Student: The target is a metal-dependent HD superfamily phosphohydrolase, with this sequence: MYLEHIFSELLLKIGFNQIETTSHWDNLQKGYTQKSRHYHNLNHLQEMIVCFEKYKDCLQFPHEILYSIFYHDYIYKATSKENELKSAEFAVSILPTNAKINKDLVFEMILATKLHEHSLVEDINWLIDFDLKILSKEWKDYEVYFKQIRKEYRIYPNFMYNPGRKKALEHFLEKETIYLTKTFRMQYEKQARENIKREIALL

The starting binder is a nanobody, numbered sequentially along its chain rather than by an antibody scheme: EVQLVESGGGLVQPGRSLTLSCAASGFFYGISRVGWYRQAPGKQRELVAAIIGPRIILADSVKGRFTISRDNAKNSIYLQMNSLRPEDTALYYCAARVRGDPIETYWGQGTQVTVSS

Folding the sequences together gives this model.
């Protein structure tokens, strides 16, 4: 309900009409409520919007960030490597001709949620950190998260899943920093690294 | 190591134009993203324009007035500033990122643009 209100208010400001806004919400809700989505669902969007509300005064492009939050995982299949690209293409393709939003920036924001690389555009770094905030949760909540991810990958047996998950987690630890903004590094870097190391030990 | 040197700043009247240049030198492998930032006194540094792959991003405040371009043969980045306004007064910084380097944005020392009536 609050997500629908936030979404509708944003799309009207961007230049969608009410009919379009209602239709796009219905489709977005259907996508994020698929039974296979144990983590990449509406709760994930809500968590990112909490971060957005906390830090929005630091953002130069708040409407682009908020729009990108809603659409960054819209296209999602656990077996696909093109989820973020297809989500970015879709999010831009539905914008009205005279949309009050930077289409190129939205595309780059959504695409950036794939590899989590530091960006020249600082708002992209904020978006990536919002998406990665889950890594720094208290262990009990982090454990819920990685069990949800496991369920989304249930087609793979443990002997296939565990090495892949371990490799993905080790990739985060190989980075000099996980979080791209100074704010998130100062507050969350240590806990995220502890959680990741602890999960790796279980794999 | 990449070094960025800006030039072309100065004092201009409102409504006039300036072209800022940024020359990149040093080891120049894989620069994939380039841009201009500005910082006015007492304000946060803000993005003015960026080239990221095939895409150009402009701040709303300069859209229709400023153009960013790059010349890869000369390792140079340009900001064409038209219809300048007093609120464009700032220290302008060239910025670049090397492909595959997640930690380092390279910055120039800045060039002052002052728009005064």
């Amino acid at each position: 309900m609050y997500l629908e209100h936030i979404f509708s208010e944003l799309l009207l400001k961007i230049g969608f009409n009410q009919i379009e806004t209602t239709s796009h919400w219905d489709n977005l809700q259907k996508g994020y409520t698929q039974k296979s989505r144990h983590y990449h669902n509406l709760n994930h969007l809500q968590e990112m919007i909490v971060c957005f509300e906390k830090y929005k005064d630091c953002l130069q492009f708040p409407h682009e960030i908020l729009y990108s939050i809603f659409y960054h995982d819209y296209i999602y299949k656990a077996t696909s490597k093109e989820n973020e690209l297809k989500s970015a293409e879709f999010a831009v393709s539905i914008l009205p001709t005279n949309a009050k939003i930077n289409k190129d920036l939205v595309f780059e924001m959504i695409l950036a949620t794939k590899l989590h690389e530091h960006s020249l555009v600082e708002d992209i770094n904020w978006l990536i950190d919002f998406d990665l905030k889950i890594l720094s949760k208290e262990w009990k909540d982090y454990e819920v998260y990685f069990k949800q991810i496991r369920k989304e990958y249930r087609i793979y047996p443990n002997f296939m899943y565990n090495p892949g998950r371990k490799k993905a987690l080790e990739h985060f630890l190989e980075k000099e920093t996980i979080y791209l903004t100074k704010t998130f590094r100062m507050q969350y870097e240590k806990q995220a690294r502890e959680n990741i190391k602890r999960e790796i030990a279980l794999l | 190591e990449v070094q960025l040197v800006e030039s072309g700043g100065g004092l201009v009247q409102p409504g006039r134009s300036l072209t800022l240049s940024c020359a990149a030198s040093g080891f120049f492998y894989g620069i994939s993203r380039v841009g201009w930032y500005r910082q006015a006194p007492g304000k946060q540094r803000e993005l003015v324009a960026a080239i990221i792959g095939p895409r150009i991003i402009l701040a709303d405040s300069v859209k229709g007035r400023f153009t960013i371009s790059r010349d890869n043969a000369k390792n140079s980045i340009y900001l064409q500033m038209n219809s300048l306004r007093p609120e464009d007064t700032a220290l302008y910084y060239c910025a670049a990122r090397v492909r595959g380097d997640p930690i380092e944005t390279y910055w120039g020392q800045g060039t002052q643009v002052t728009v005064s009536s």

Where do they meet?

Tutor: The structures are computer models, and every effect on binding is predicted from them rather than measured. The site centres on the target loop from H118 to V121 and a helix carrying D104, L105, F107 and E108.

At the loop, binder R33 in CDR1 and R97 in CDR3 rest against L120, while framework Y37 hydrogen-bonds to the backbone of target L120 and E122. Binder I52, R55 and I57 in CDR2 cover the helix. Binder L47 in the framework lies against target F61 and V121 and makes a backbone hydrogen bond to Q60, and binder I103 meets target E176.

Student: With that as the template, what happens to binding when the binder carries R to K at position 97?

Tutor: Binding is predicted to improve, and this design becomes the template. The arginine lies against target H118 and L120 and hydrogen-bonds to H118, including its backbone. Lysine gives up the backbone bond but keeps the rest. Its slimmer tip may fit beside the loop more easily while staying positive, though the contacts alone don't explain the gain.

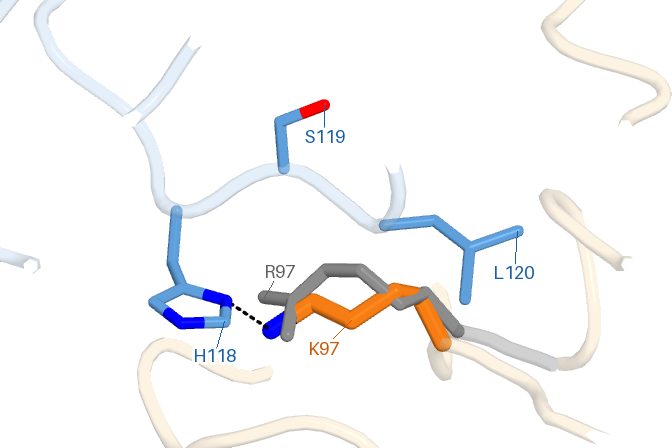
R to K at position 97, with the old side chain in gray, the new one in orange, and target H118, S119 and L120 in blue. Throughout, dashed lines are the polar contacts of just the one model drawn; some don't hold up in repeat predictions, and the text doesn't count them.

Student: Does binding survive T to N at position 105 intact?

Tutor: No, it is predicted to weaken sharply. This CDR3 threonine only grazes target H118, S119 and L120, yet with asparagine the binder has no reliable placement. Both residues are polar, so the branched shape of threonine may be what supports CDR3.

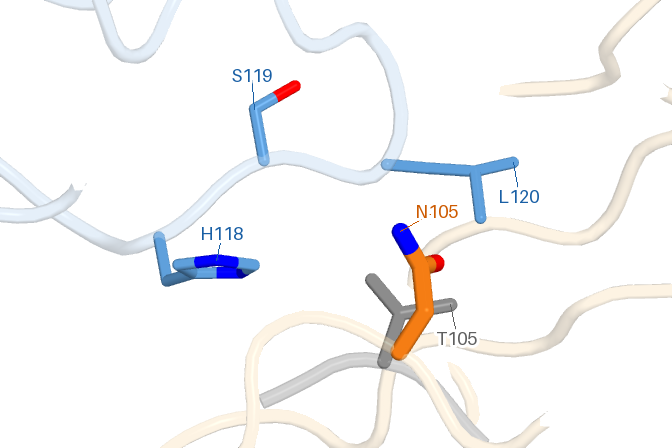
T to N at position 105, laid onto the template's pose, with target H118, S119 and L120.

Student: What is the net effect of A to M at position 50?

Tutor: A large net loss in predicted binding. The alanine, in CDR2, sits just within reach of target L120 and V121. With methionine no convincing complex emerges, perhaps because a long side chain has no room so near that loop.

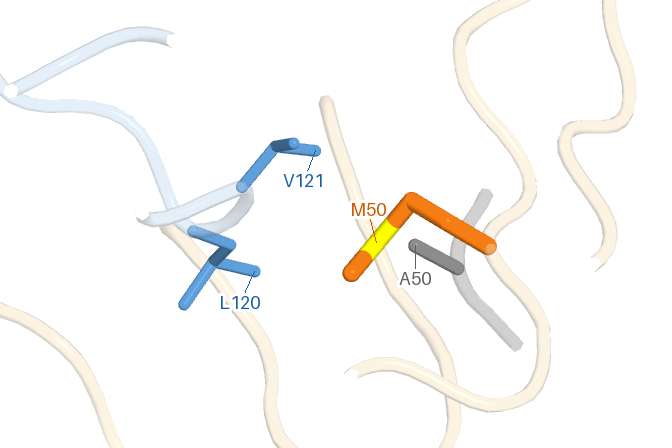
A to M at position 50, with target L120 and V121.

Student: Would the design with A to D at position 96 bind less well than the template?

Tutor: Yes, it is expected to bind far less well. This CDR3 alanine brushes target L120, and aspartate leaves the binding arrangement uncertain. A likely cost is keeping a charged group away from water beside a leucine, which offers nothing in compensation.

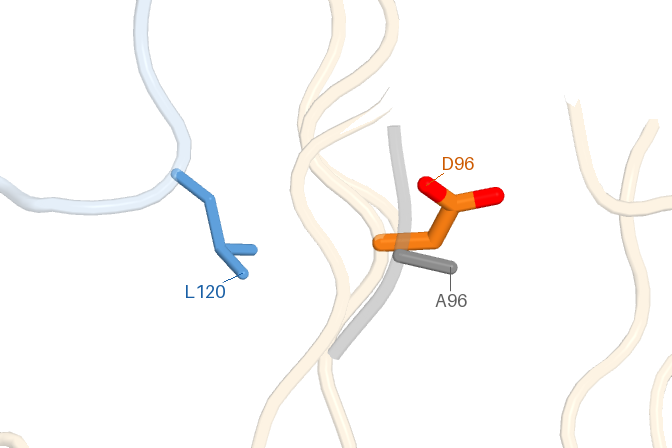
A to D at position 96, laid onto the template's pose, with target L120.

Student: I need a binder at least as good as the template. Does K to I at position 97 clear that bar?

Tutor: No, it is predicted to fall far short. Lysine hydrogen-bonds to target H118 and rests against H118 and L120, whereas the isoleucine design cannot be placed with confidence. Isoleucine's side chain cannot make that bond, but its rigid, hydrophobic branching could equally be the trouble.

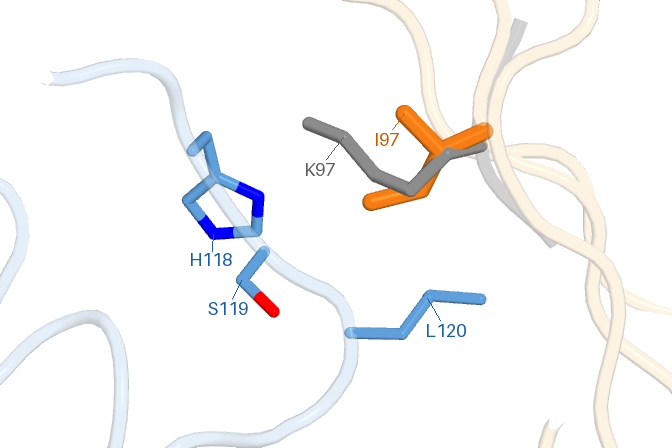
K to I at position 97, with target H118, S119 and L120.

Student: Would the design with E to Y at position 104 bind the target better or worse than the template?

Tutor: Much worse than the template, by prediction. This CDR3 glutamate has no lasting contact with the target, yet replacing it with a neutral aromatic ring leaves no dependable complex. The contacts don't reveal why.

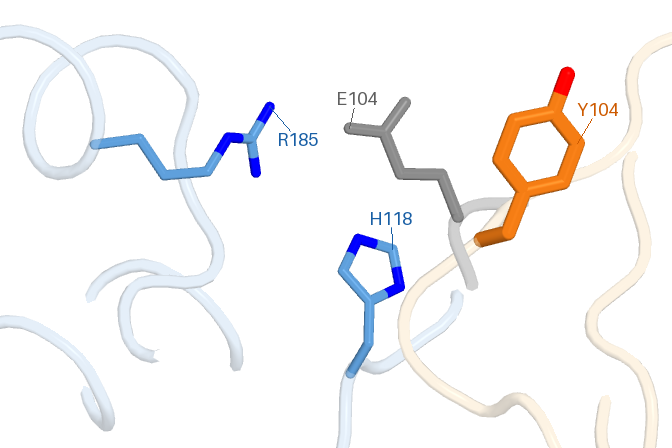
E to Y at position 104, laid onto the template's pose, with target H118 and R185.

Student: What happens when the binder carries R to K at position 55?

Tutor: Predicted binding deteriorates badly. The arginine, in CDR2, lies against target D104, F107 and E108 and forms salt bridges with D104 and E108. Lysine keeps the packing but loses the bridges. Positive charge alone seems insufficient: arginine's broad guanidinium group can donate hydrogen bonds across a wider span, which probably suits acids set a helical turn apart.

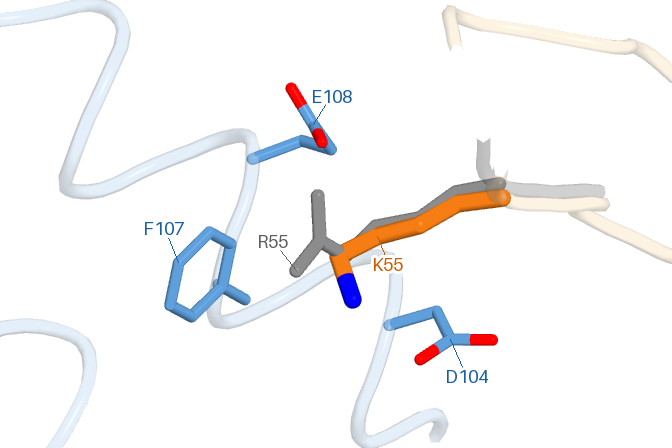
R to K at position 55, with target D104, F107 and E108.

Student: Does binding survive I to E at position 52 intact?

Tutor: No, it is expected to weaken greatly. In the current template this CDR2 isoleucine leans on target V121, and with glutamate the binder finds no trustworthy fit. The edit puts charge in place of a hydrophobic contact, and nearby target E108 may also repel it.

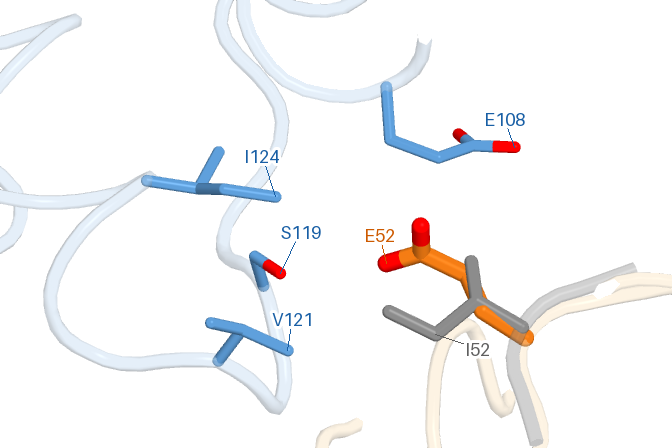
I to E at position 52, laid onto the template's pose, with target E108, S119, V121 and I124.

Student: What is the net effect of E to R at position 104?

Tutor: A large net loss in computed binding. The glutamate holds no target residue steadily, but reversing its charge leaves the binder's placement in doubt. It may matter to the shape of CDR3 or through longer-range electrostatics.

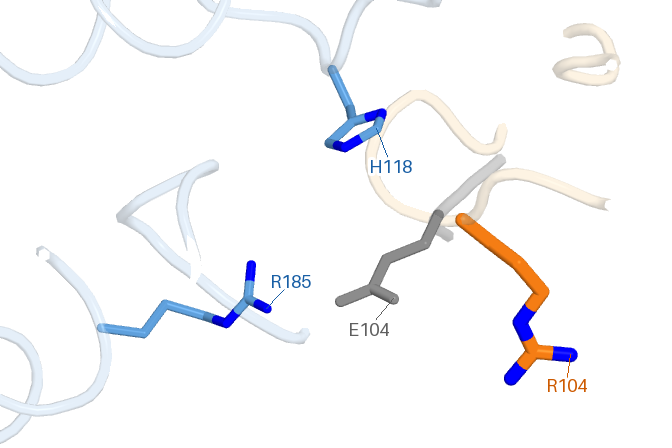
E to R at position 104, laid onto the template's pose, with target H118 and R185.

Student: Would the design with E to K at position 104 bind less well than the template?

Tutor: Yes, far less well in the prediction, and again without a reliable complex. Tyrosine, arginine and lysine all remove a negative charge and extend farther than glutamate. Either difference could matter, and there is no steady contact to decide between them.

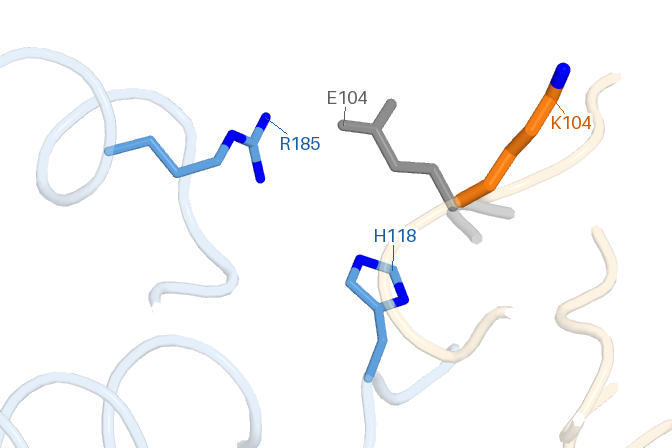
E to K at position 104, laid onto the template's pose, with target H118 and R185.

Student: Does V to M at position 34 give a binder at least as good as the template?

Tutor: No, its predicted binding falls well short. This CDR1 valine makes only glancing contact with target L120, and the methionine design has no convincing placement. The longer side chain may crowd the binder's own structure beneath its binding face.

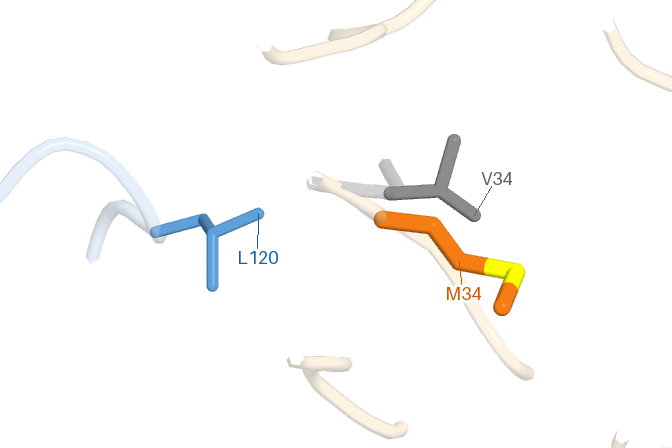
V to M at position 34, with target L120.

Student: Would the design with V to S at position 34 bind the target better or worse than the template?

Tutor: Better, according to the prediction, so this design becomes the template, carrying S34 along with K97. Serine grazes target L120 just as valine does, so the contacts offer no explanation. Taken with methionine, it suggests that a small side chain here lets the neighbouring binder residues settle more favorably.

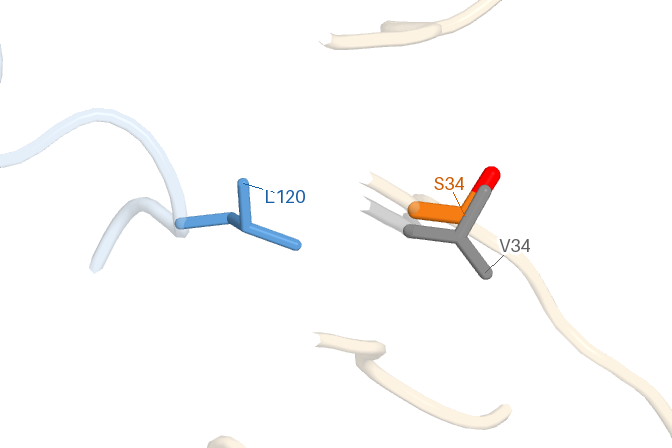
V to S at position 34, with target L120.

Student: What happens when this new template carries T to N at position 105?

Tutor: Binding is again predicted to deteriorate steeply. Threonine now skims target H118 and L120, and asparagine still leaves the complex uncertain. Whatever threonine contributes, serine at binder position 34 doesn't replace it.

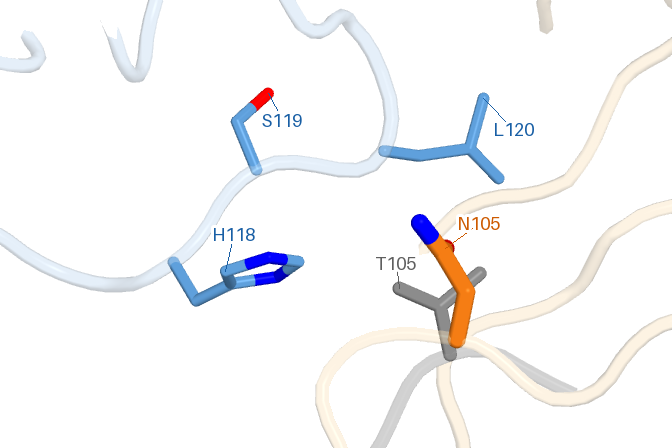
T to N at position 105, laid onto the template's pose, beside target H118, S119 and L120.

Student: Does binding survive A to Q at position 96 intact?

Tutor: No, modelled binding weakens greatly. Alanine's light touch on target L120 disappears, and glutamine finds no steady partner on the target. Binder Y37 gains packing against L120, but that doesn't rescue the design. Since neutral glutamine and charged aspartate both fare poorly, size or polarity is a likelier problem than charge alone.

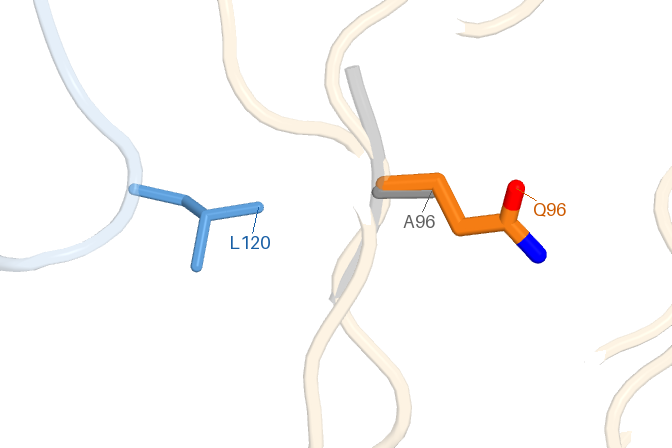
A to Q at position 96, with target L120.

Student: What is the net effect of I to L at position 103?

Tutor: Essentially no net effect on predicted binding, and the template keeps isoleucine. In this template, either CDR3 side chain only brushes target H118 and E176. They share size and hydrophobicity, and such a loose contact probably cannot distinguish their branching.

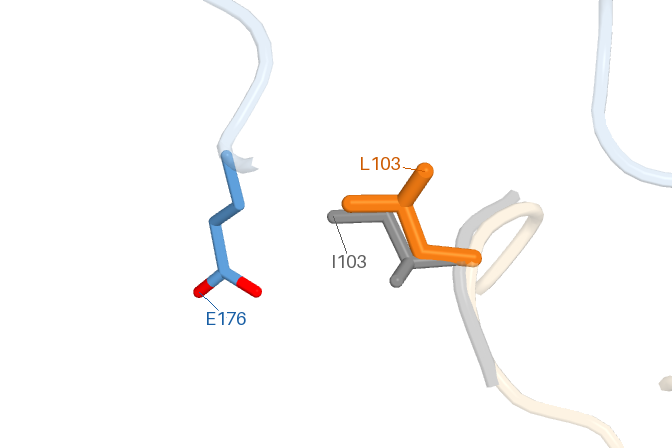
I to L at position 103, with target E176.

Student: Would the design with R to E at position 33 bind less well than the template?

Tutor: No, it is predicted to bind better, and it becomes the template. By now the CDR1 arginine makes only faint contact with target L120. Glutamate nestles against S119 and L120, hydrogen-bonding to S119 and to the backbone of L120. A carboxylate accepts hydrogen bonds where arginine donates them, which plausibly suits a loop offering a hydroxyl and a backbone NH.

Elsewhere, binder I56 gains a backbone hydrogen bond to target D104, binder K97 gains packing against target H118, and binder A95 loses its packing against target L120. The benefit may therefore extend beyond glutamate's own bonds.

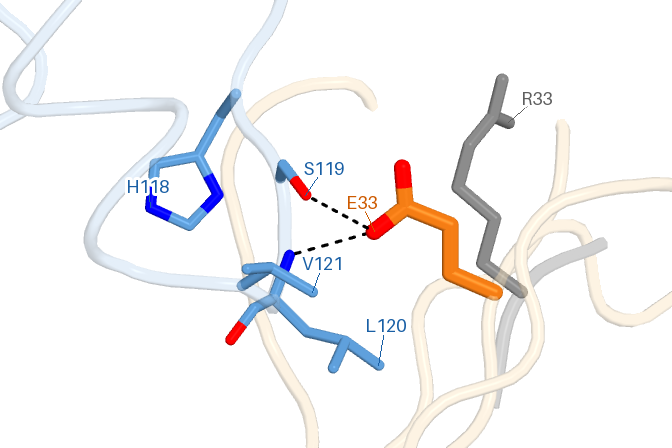
R to E at position 33, with target H118, S119, L120 and V121.

Student: I still need a binder at least as good as the template. Does K to S at position 97 clear that bar?

Tutor: Yes, it roughly matches it in predicted binding, though the template keeps lysine. Lysine hydrogen-bonds to target H118 and lies along H118, S119 and L120, while serine merely grazes L120. Binder I52 gains packing against target V121, and binder I56 loses its backbone bond to target D104.

Lysine's bond thus looks dispensable, at least with binder E33 holding the same loop. Isoleucine's loss may reflect shape or hydrophobicity, although that edit belongs to an earlier template.

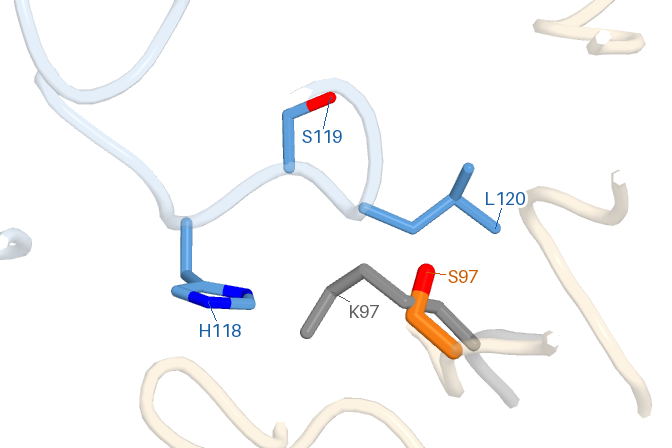
K to S at position 97, with target H118, S119 and L120.

Student: Which design is best overall?

Tutor: The one combining R to K at position 97, V to S at position 34 and R to E at position 33. Its interface is modelled with confidence, and it is predicted to bind far better than the start. Its sequence is: EVQLVESGGGLVQPGRSLTLSCAASGFFYGISESGWYRQAPGKQRELVAAIIGPRIILADSVKGRFTISRDNAKNSIYLQMNSLRPEDTALYYCAAKVRGDPIETYWGQGTQVTVSS

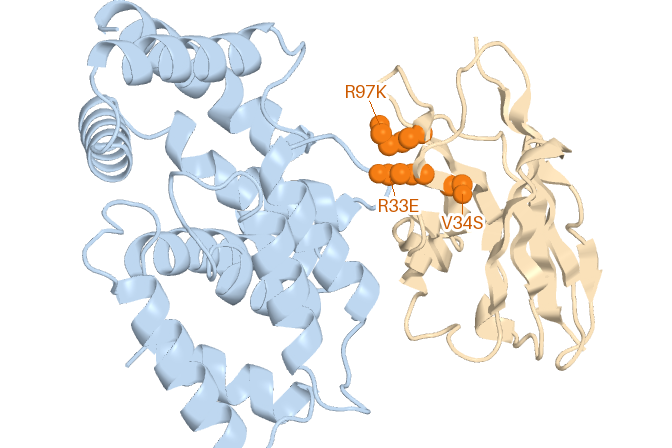
The whole final complex, with the target in pale blue, the binder in pale orange and the side chains that differ from the start as orange spheres.

Student: What does this target want from a binder?

Tutor: At the target's loop, the predictions favor a hydrogen-bond acceptor at binder position 33, where glutamate engages S119 and the L120 backbone. Beside it, binder position 97 suits lysine, or serine in the final template. At the target's helix, they favor arginine at binder position 55, which keeps a salt bridge to E108 in the final design, and hydrophobic isoleucine at position 52. Binder Y37, L47, I57 and the backbones of I56 and I103 also carry contacts, but of these only position 103 is edited, and leucine serves about as well there.

The predictions also favor small residues near target L120: serine at binder position 34 and alanine at 50 and 96. They argue against longer side chains at those positions, glutamate at 52, lysine at 55 and isoleucine at 97, and against replacing binder E104 or T105 merely because they hardly touch the target.